Substitutions in a minibinder against a DUF2620 domain-containing protein

The target is a bacterial DUF2620 domain-containing protein.

Target sequence: MKKIVIGGQIDKNEVKDLVEKFSEGQFEIDIKSDLDAAMAVKSGQADYYVGACNTGGGGALAMALALLGRENCVTVSMPGNVMPEAEIRENVQSGKTAFGFTAQHKETVIPIIMDELKKTII

Starting binder sequence: DDELRRFIRFFFKEFKRQLAEYRAFAAKSGGDGGRRYLRELYAEYRRSLAEMMREYRERERRERQ

The predicted pose of the binder on its target:
């Protein structure tokens, strides 16, 4: 079973709840510190990282960028700016493993990310 | 110590690489908005590093017990 780890600096429980809702039981989901979450993905103990902060990049992805590299990470929203849905889907399809966004957009971006991640399982 | 120093070097190397992309994005957002975004981004990175440093020191302390 694929595993998603929840990091980020804010709204960890709310992000986890949304990821669980849209996973439809197809993923194991855990909250970890950002360091532990990024290490889990780097080691292969987890498959994906999802995290929220204020900027979408810094507090959500700082550890993931350091451990996984920027080619594996994507910011899907910034304050006042949500990446177009098709582009979000393209980033998941291309194999990104770490997703950062502003907490205010969690309800917009998480369903799209999860819809694509579920397709990679089947 | 040596593991931590290596991680800190990688952390700043990746931050520098990614920062160029965030600066380009912030420039499209315009003057004061872009600067406020970058200031918050720097603050978040500093917070992440400080939290990692605390976790690393706690791990070292337990391993010495």
């Amino acid at each position: 079973m694929k595993k998603i780890v929840i990091g980020g600096q804010i709204d960890k429980n709310e992000v986890k709840d949304l990821v669980e809702k849209f996973s439809e039981g197809q993923f194991e989901i855990d909250i970890k510190s950002d360091l532990d979450a990024a290490m889990a993905v780097k080691s292969g103990q987890a498959d994906y990282y999802v995290g929220a902060c204020n900027t979408g990049g810094g507090g959500a992805l700082a550890m993931a960028l350091a451990l996984l590299g920027r080619e594996n990470c994507v910011t899907v929203s910034m304050p006042g700016n949500v990446m177009p849905e098709a582009e979000i889907r393209e980033n998941v399809q291309s194999g990104k493993t770490a997703f950062g966004f502003t907490a205010q957009h969690k309800e917009t971006v998480i369903p799209i990310i999860m819809d694509e991640l579920k397709k990679t399982i089947i | 110590d040596d593991e931590l120093r290596r991680f800190i070097r990688f952390f700043f190397k990746e931050f520098k690489r990614q920062l160029a992309e965030y600066r380009a994005f912030a420039a499209k957002s315009g003057g004061d908005g872009g600067r406020r975004y970058l200031r918050e981004l720097y603050a978040e990175y500093r917070r992440s590093l400080a939290e990692m440093m605390r976790e690393y020191r706690e791990r070292e302390r337990r391993e010495r017990q």

All structures and binding outcomes here come from computation, and none is an experimental measurement.

1. The first mutant carries F10M and E44H, with the starting design as the baseline. Phe10, on the binder's first helix, only grazes target Ala66. Glu44, on the second helix, hydrogen bonds to target Gln9, to Thr55 and to the backbone of Asn54, Thr55 and Gly59. The pair is predicted to be strongly deleterious and is dropped. No reliable bound arrangement emerges, so there are no new contacts to read. A carboxylate is well suited to accepting hydrogen bonds from a loop's backbone, and histidine probably cannot reproduce that network, although an effect of F10M cannot be excluded.

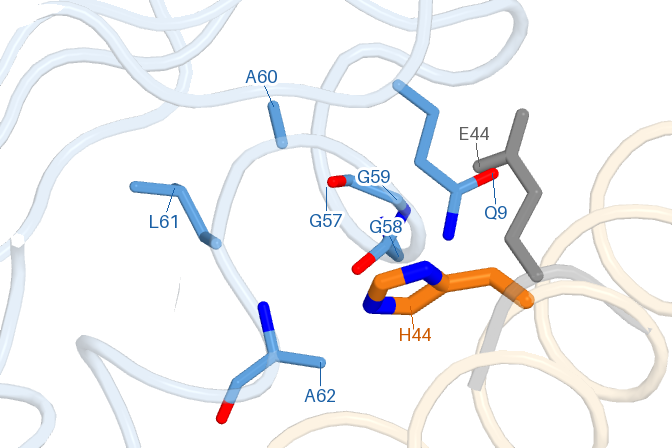
E44H, with the mutant overlaid on the earlier design's pose, showing the old side chain in gray, the new one in orange, and target residues including Gln9 and Gly57 to Ala62 in blue. Each close-up shows one of several predicted models, with close polar atoms joined by dashes; only those that persist from model to model count as bonds in the text.

2. K16R exchanges one positive side chain for another on the first helix, where Lys16 has no persistent contact with the target. The substitution is predicted to be neutral, and the baseline stays. Arg16 does not engage the target either, and the only loss elsewhere is the contact between binder Phe25 and target Asn81. A conservative change away from the interface probably has little to act on.

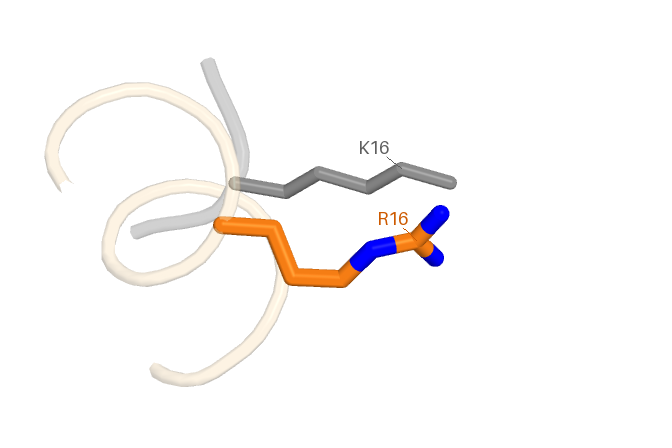
K16R, with no target residue near enough to be drawn.

3. L41Y alters a second-helix leucine that rests against Thr55 and Gly57 in the target's glycine-rich loop. The predicted effect is strongly deleterious, and Leu41 is retained. The mutant cannot be placed on the target with confidence. Glycines let a partner come very close to the backbone, so there may be no room here for a long, rigid ring with a polar tip.

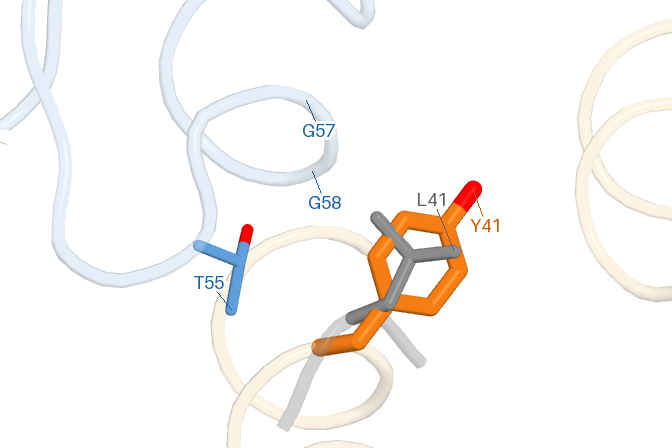
L41Y beside target Thr55, Gly57 and Gly58.

4. F7L and E14Q both fall on the first helix. Phe7 lies against the target's helical residues Met63, Ala66 and Leu67, while Glu14 touches Leu65 and Ala66 and hydrogen bonds to the backbone of Arg70. Together they are predicted to be strongly beneficial, and this mutant becomes the baseline. Leu7 touches only Leu67, and Gln14 keeps Leu65 and Ala66 without the backbone bond. Further along the helix, binder Arg17 and Gln18 gain hydrogen bonds to target Arg70, and binder Tyr22 gains one to the backbone of Gly57. A smaller side chain at 7 or an uncharged one at 14 may let the helix settle more favorably, but their contributions cannot be separated.

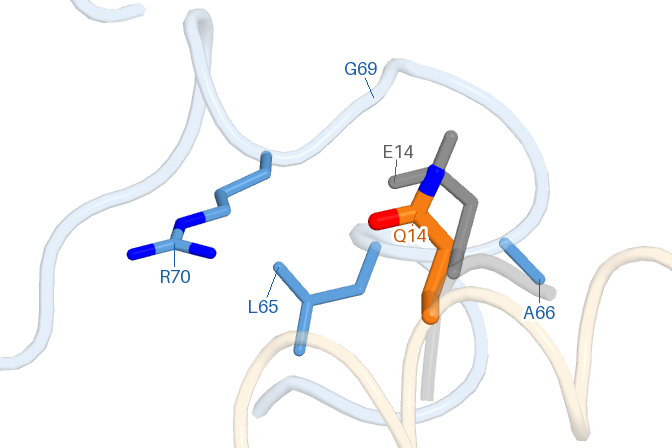
E14Q beside target Leu65, Ala66, Gly69 and Arg70.

5. Y22V and Y45K replace a tyrosine on each helix. Tyr22 sits against target Gly57 and hydrogen bonds to its backbone, and Tyr45 covers target Gly58 and Ala62. This combination is predicted to be deleterious and is not kept. Val22 has no lasting hold on the target, whereas Lys45 still reaches Gly58 and Ala62. Binder Gln18 picks up a bond to the Gly57 backbone, but binder Phe11 and Gln14 lose contacts with the target helix. The short valine and the charged lysine could each be a poor substitute for a ring lying over this flat surface.

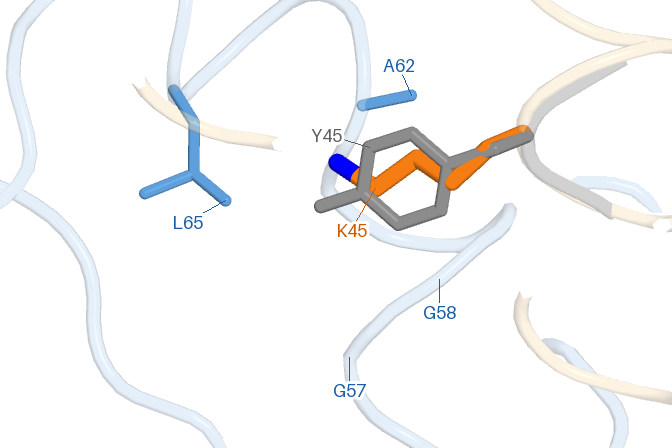
Y45K beside target Gly57, Gly58, Ala62 and Leu65.

6. F25A changes a first-helix residue that contacts Met78, Pro79 and Asn81 in another target loop. The mutant is predicted to be strongly deleterious, so Phe25 stays. Ala25 makes no consistent contact, binder Phe11 and Gln14 come away from target Ala66, and binder Arg17 loses its hydrogen bond to Arg70. A methyl group is probably too short to reach the Met78 loop, leaving this end of the helix less well supported.

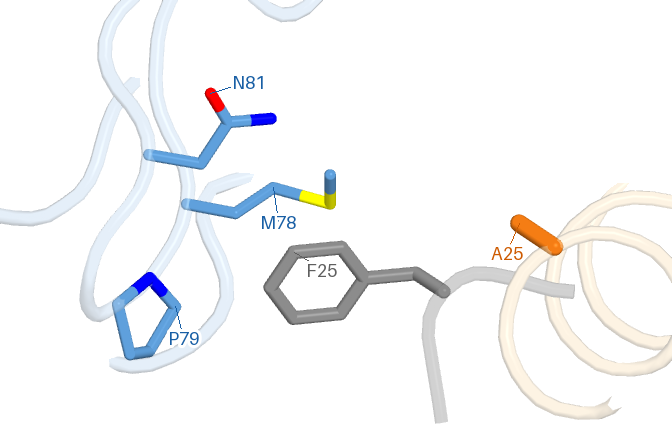
F25A beside target Met78, Pro79 and Asn81.

7. The next substitution is R17Y. Binder Arg17 lies against target Arg70, placing two positive charges close together, and shares a backbone hydrogen bond with it. The change is predicted to be strongly deleterious and is discarded. Tyr17 still touches Arg70, but the hydrogen bond is gone, as are the contacts of binder Gln18 with Arg70 and the bond from binder Tyr22 to Gly57. Any relief of repulsion seems to be outweighed by disturbing these neighbors. Arginines can stack on one another, and nearby binder Glu21 may offset their charge.

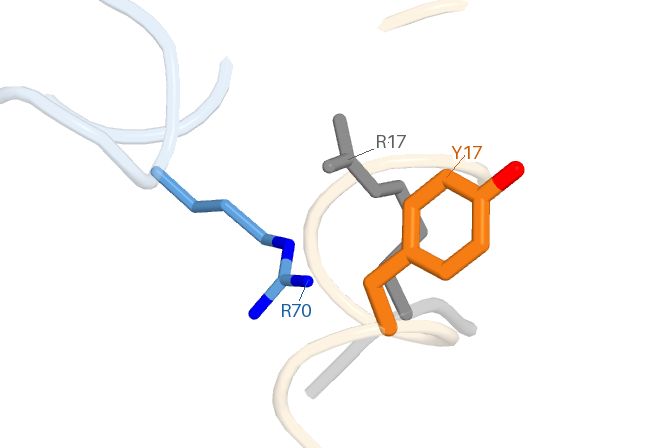
R17Y beside target Arg70.

8. Y37L lies on the second helix, where Tyr37 touches target Thr55 and Pro79 and hydrogen bonds to the Thr55 backbone. It is predicted to be beneficial, and Leu37 joins the baseline. Leucine keeps both packing partners and gives up the hydrogen bond. Binder Tyr22 now bonds to the Thr55 backbone instead, and binder Gln18 bonds to that of Gly58, while some first-helix contacts with Ala66 and Arg70 lapse. The smaller side chain plausibly makes room for the first helix to approach the glycine-rich loop.

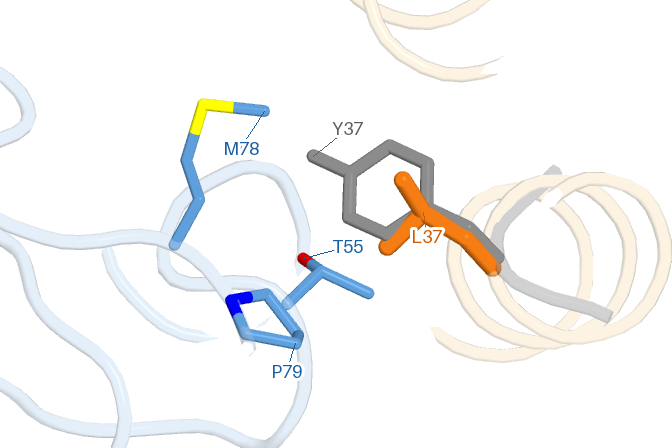
Y37L beside target Thr55, Met78 and Pro79.

9. This mutant combines F25W and M52D. Phe25 now contacts target Met78 and Asn81, and Met52, on the second helix, rests on target Met63. The prediction for the pair is deleterious, and the baseline is unchanged. Trp25 spreads over Thr75 to Met78, Asn81 and Met83. Asp52 still touches Met63 but brings a negative charge near target Asp34, and binder Leu7 and Phe11 lose Leu67 and Ala62, respectively. Putting a repelled carboxylate on a nonpolar patch is a plausible cause, though the bulky tryptophan could also displace the binder.

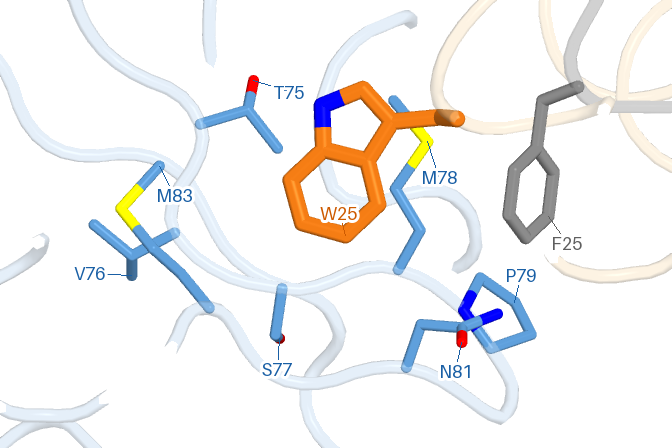
F25W beside target Thr75 to Pro79, Asn81 and Met83.

10. Q18N and L41E are made together. Gln18 touches target Gly57 and hydrogen bonds to the Gly58 backbone, and Leu41 sits on target Thr55. They are predicted to be strongly deleterious, and neither is carried forward. The shorter Asn18 only brushes the target, while Glu41 forms hydrogen bonds to Thr55 and the Gly58 backbone. Those bonds may not repay the cost of burying another carboxylate near binder Glu44. Lost reach at position 18 is also a candidate, and this mutant cannot distinguish the two.

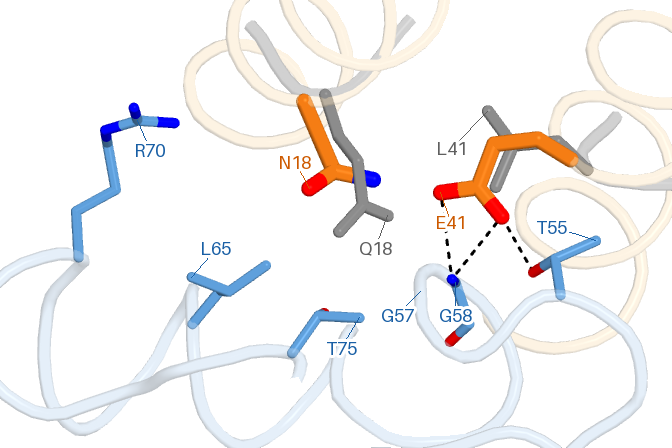
L41E and Q18N beside target residues including Thr55, Gly57, Gly58, Leu65 and Arg70.

11. F25Q returns to the phenylalanine that lies on target Met78 and Asn81. This time the predicted effect is neutral, and the baseline keeps Phe25. Gln25 holds on to Met78 and lets go of Asn81. Set beside F25A, this suggests that reaching Met78 matters more than having an aromatic ring, although the two were tried on different baselines.

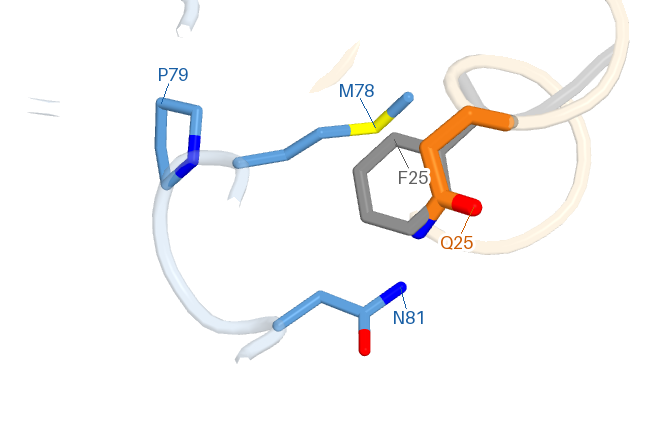
F25Q beside target Met78, Pro79 and Asn81.

12. Y45Q changes only the tyrosine covering target Gly58 and Ala62. It is predicted to be deleterious and is set aside. Gln45 makes just glancing contact with the same residues. Glycine and alanine offer little side chain to grip, so a broad ring probably covers them better than a narrow, flexible polar group. That reading also fits the mutant containing Lys45.

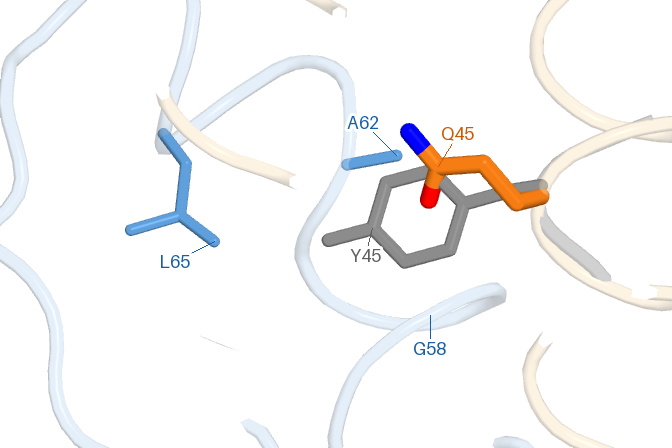
Y45Q beside target Gly58, Ala62 and Leu65.

13. L49F enlarges a second-helix residue that has no regular contact with the target. The substitution is predicted to be beneficial and enters the baseline. Phe49 makes no regular contact either. Elsewhere, binder Gln18 moves its hydrogen bond from the Gly58 backbone to that of Gly57 and comes to rest on Leu65, and binder Glu44 loses Gly58. The contacts do not clearly explain the gain, which may arise from packing between the binder's own helices.

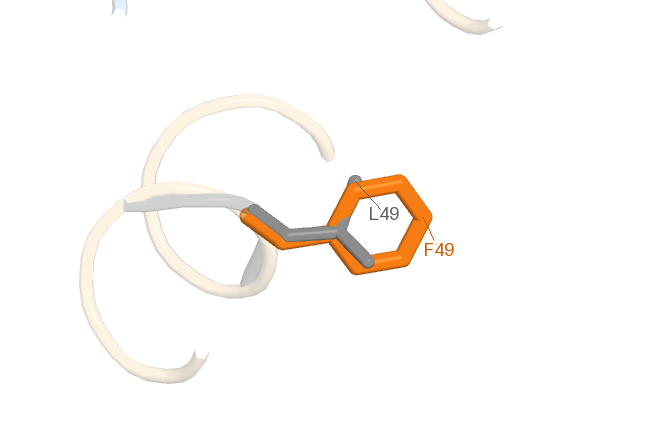
L49F, with no target residue within drawing distance.

14. L37Y puts the original tyrosine back where Leu37 touches target Thr55 and Pro79. The reversal is predicted to be strongly deleterious, so leucine remains. Tyr37 regains its hydrogen bond to the Thr55 backbone, and the earlier first-helix contacts with Ala66 and Arg70 return. However, binder Tyr22 and Gln18 lose their bonds to the Thr55 and Gly57 backbones, and binder Glu21 loses its salt bridge to Arg70. The two tyrosines appear to compete for Thr55, with the predictions preferring Tyr22 as its partner in both comparisons.

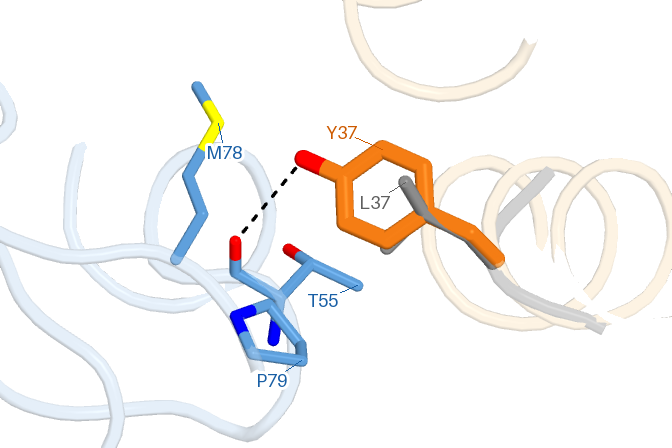
L37Y beside target Thr55, Met78 and Pro79.

15. Y45Q is now made on the baseline containing Phe49, where Tyr45 still covers target Gly58 and Ala62. Again it is predicted to be deleterious, and Tyr45 is kept. Gln45 scarcely meets either residue, and binder Gln18 loses Leu65. Binder Glu44 gains contact with Asn54 and Gly58, which apparently does not make up for the missing ring.

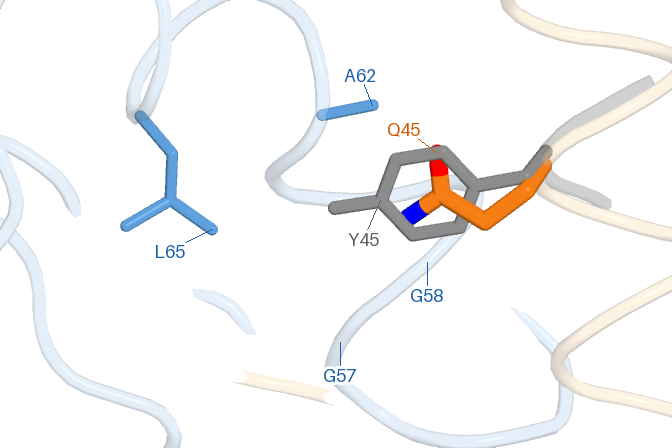
Y45Q beside target Gly57, Gly58, Ala62 and Leu65.

16. E51T replaces a second-helix glutamate that lies near the similarly charged target Asp34. The mutant is predicted to be deleterious and is not adopted. Thr51 has no sustained target contact, binder Glu55 loses Ser33, and binder Gln18 leaves Leu65 and shifts its hydrogen bond back to Gly58. Threonine is beta-branched and less suited to a helix than glutamate, which may cost more than removing the repulsion saves.

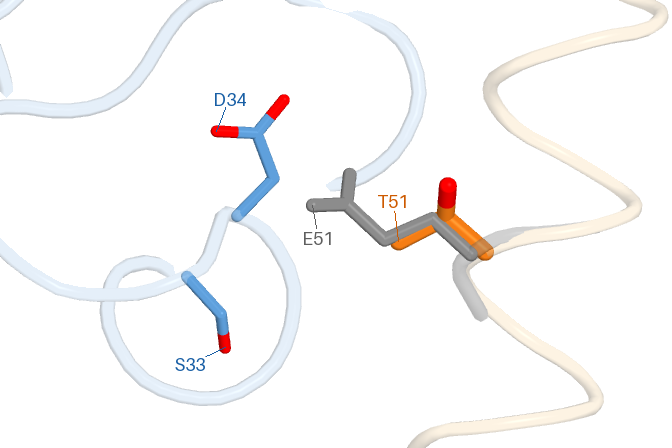
E51T beside target Ser33 and Asp34.

The best design overall is the mutant from paragraph 13, carrying F7L, E14Q, Y37L and L49F. It is predicted to bind far better than the starting design, and its interface is modelled with confidence.

Final binder sequence: DDELRRLIRFFFKQFKRQLAEYRAFAAKSGGDGGRRLLRELYAEYRRSFAEMMREYRERERRERQ

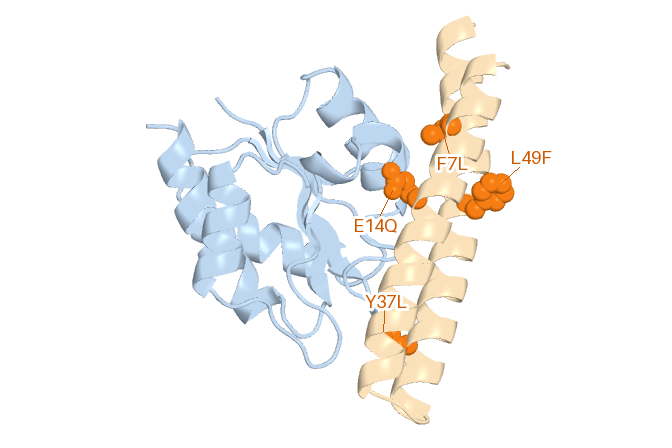
The whole final complex, with the target in pale blue, the binder in pale orange and the side chains that differ from the start as orange spheres.

For this target, the predictions favor a binder that fits closely around the loop from Asn54 to Gly59. Binder Glu44, Tyr22 and Gln18 supply hydrogen bonds to its backbone, though each was changed only alongside another substitution. Around them, the preference is for compact leucines at 37 and 41, a broad ring at 45 over target Gly58 and Ala62, and a side chain at 25 long enough to reach target Met78.

Along the target helix, the favored design offers nonpolar Leu7, Phe10, Phe11 and Met52 to the patch formed by Ala62, Met63, Ala66 and Leu67, and surrounds target Arg70 with Gln14, Arg17, Gln18 and Glu21. Phenylalanine is preferred at binder position 49 despite lying off the interface.

The predictions argue against tyrosine at 17, 37 or 41, alanine at 25, glutamine at 45 and threonine at 51. With less certainty, they also disfavor new negative charges at 41 or 52. Neither adding a hydrogen bond nor removing a like-charge pairing is enough by itself to improve predicted binding, so each substitution is best judged together with its effect on neighboring contacts.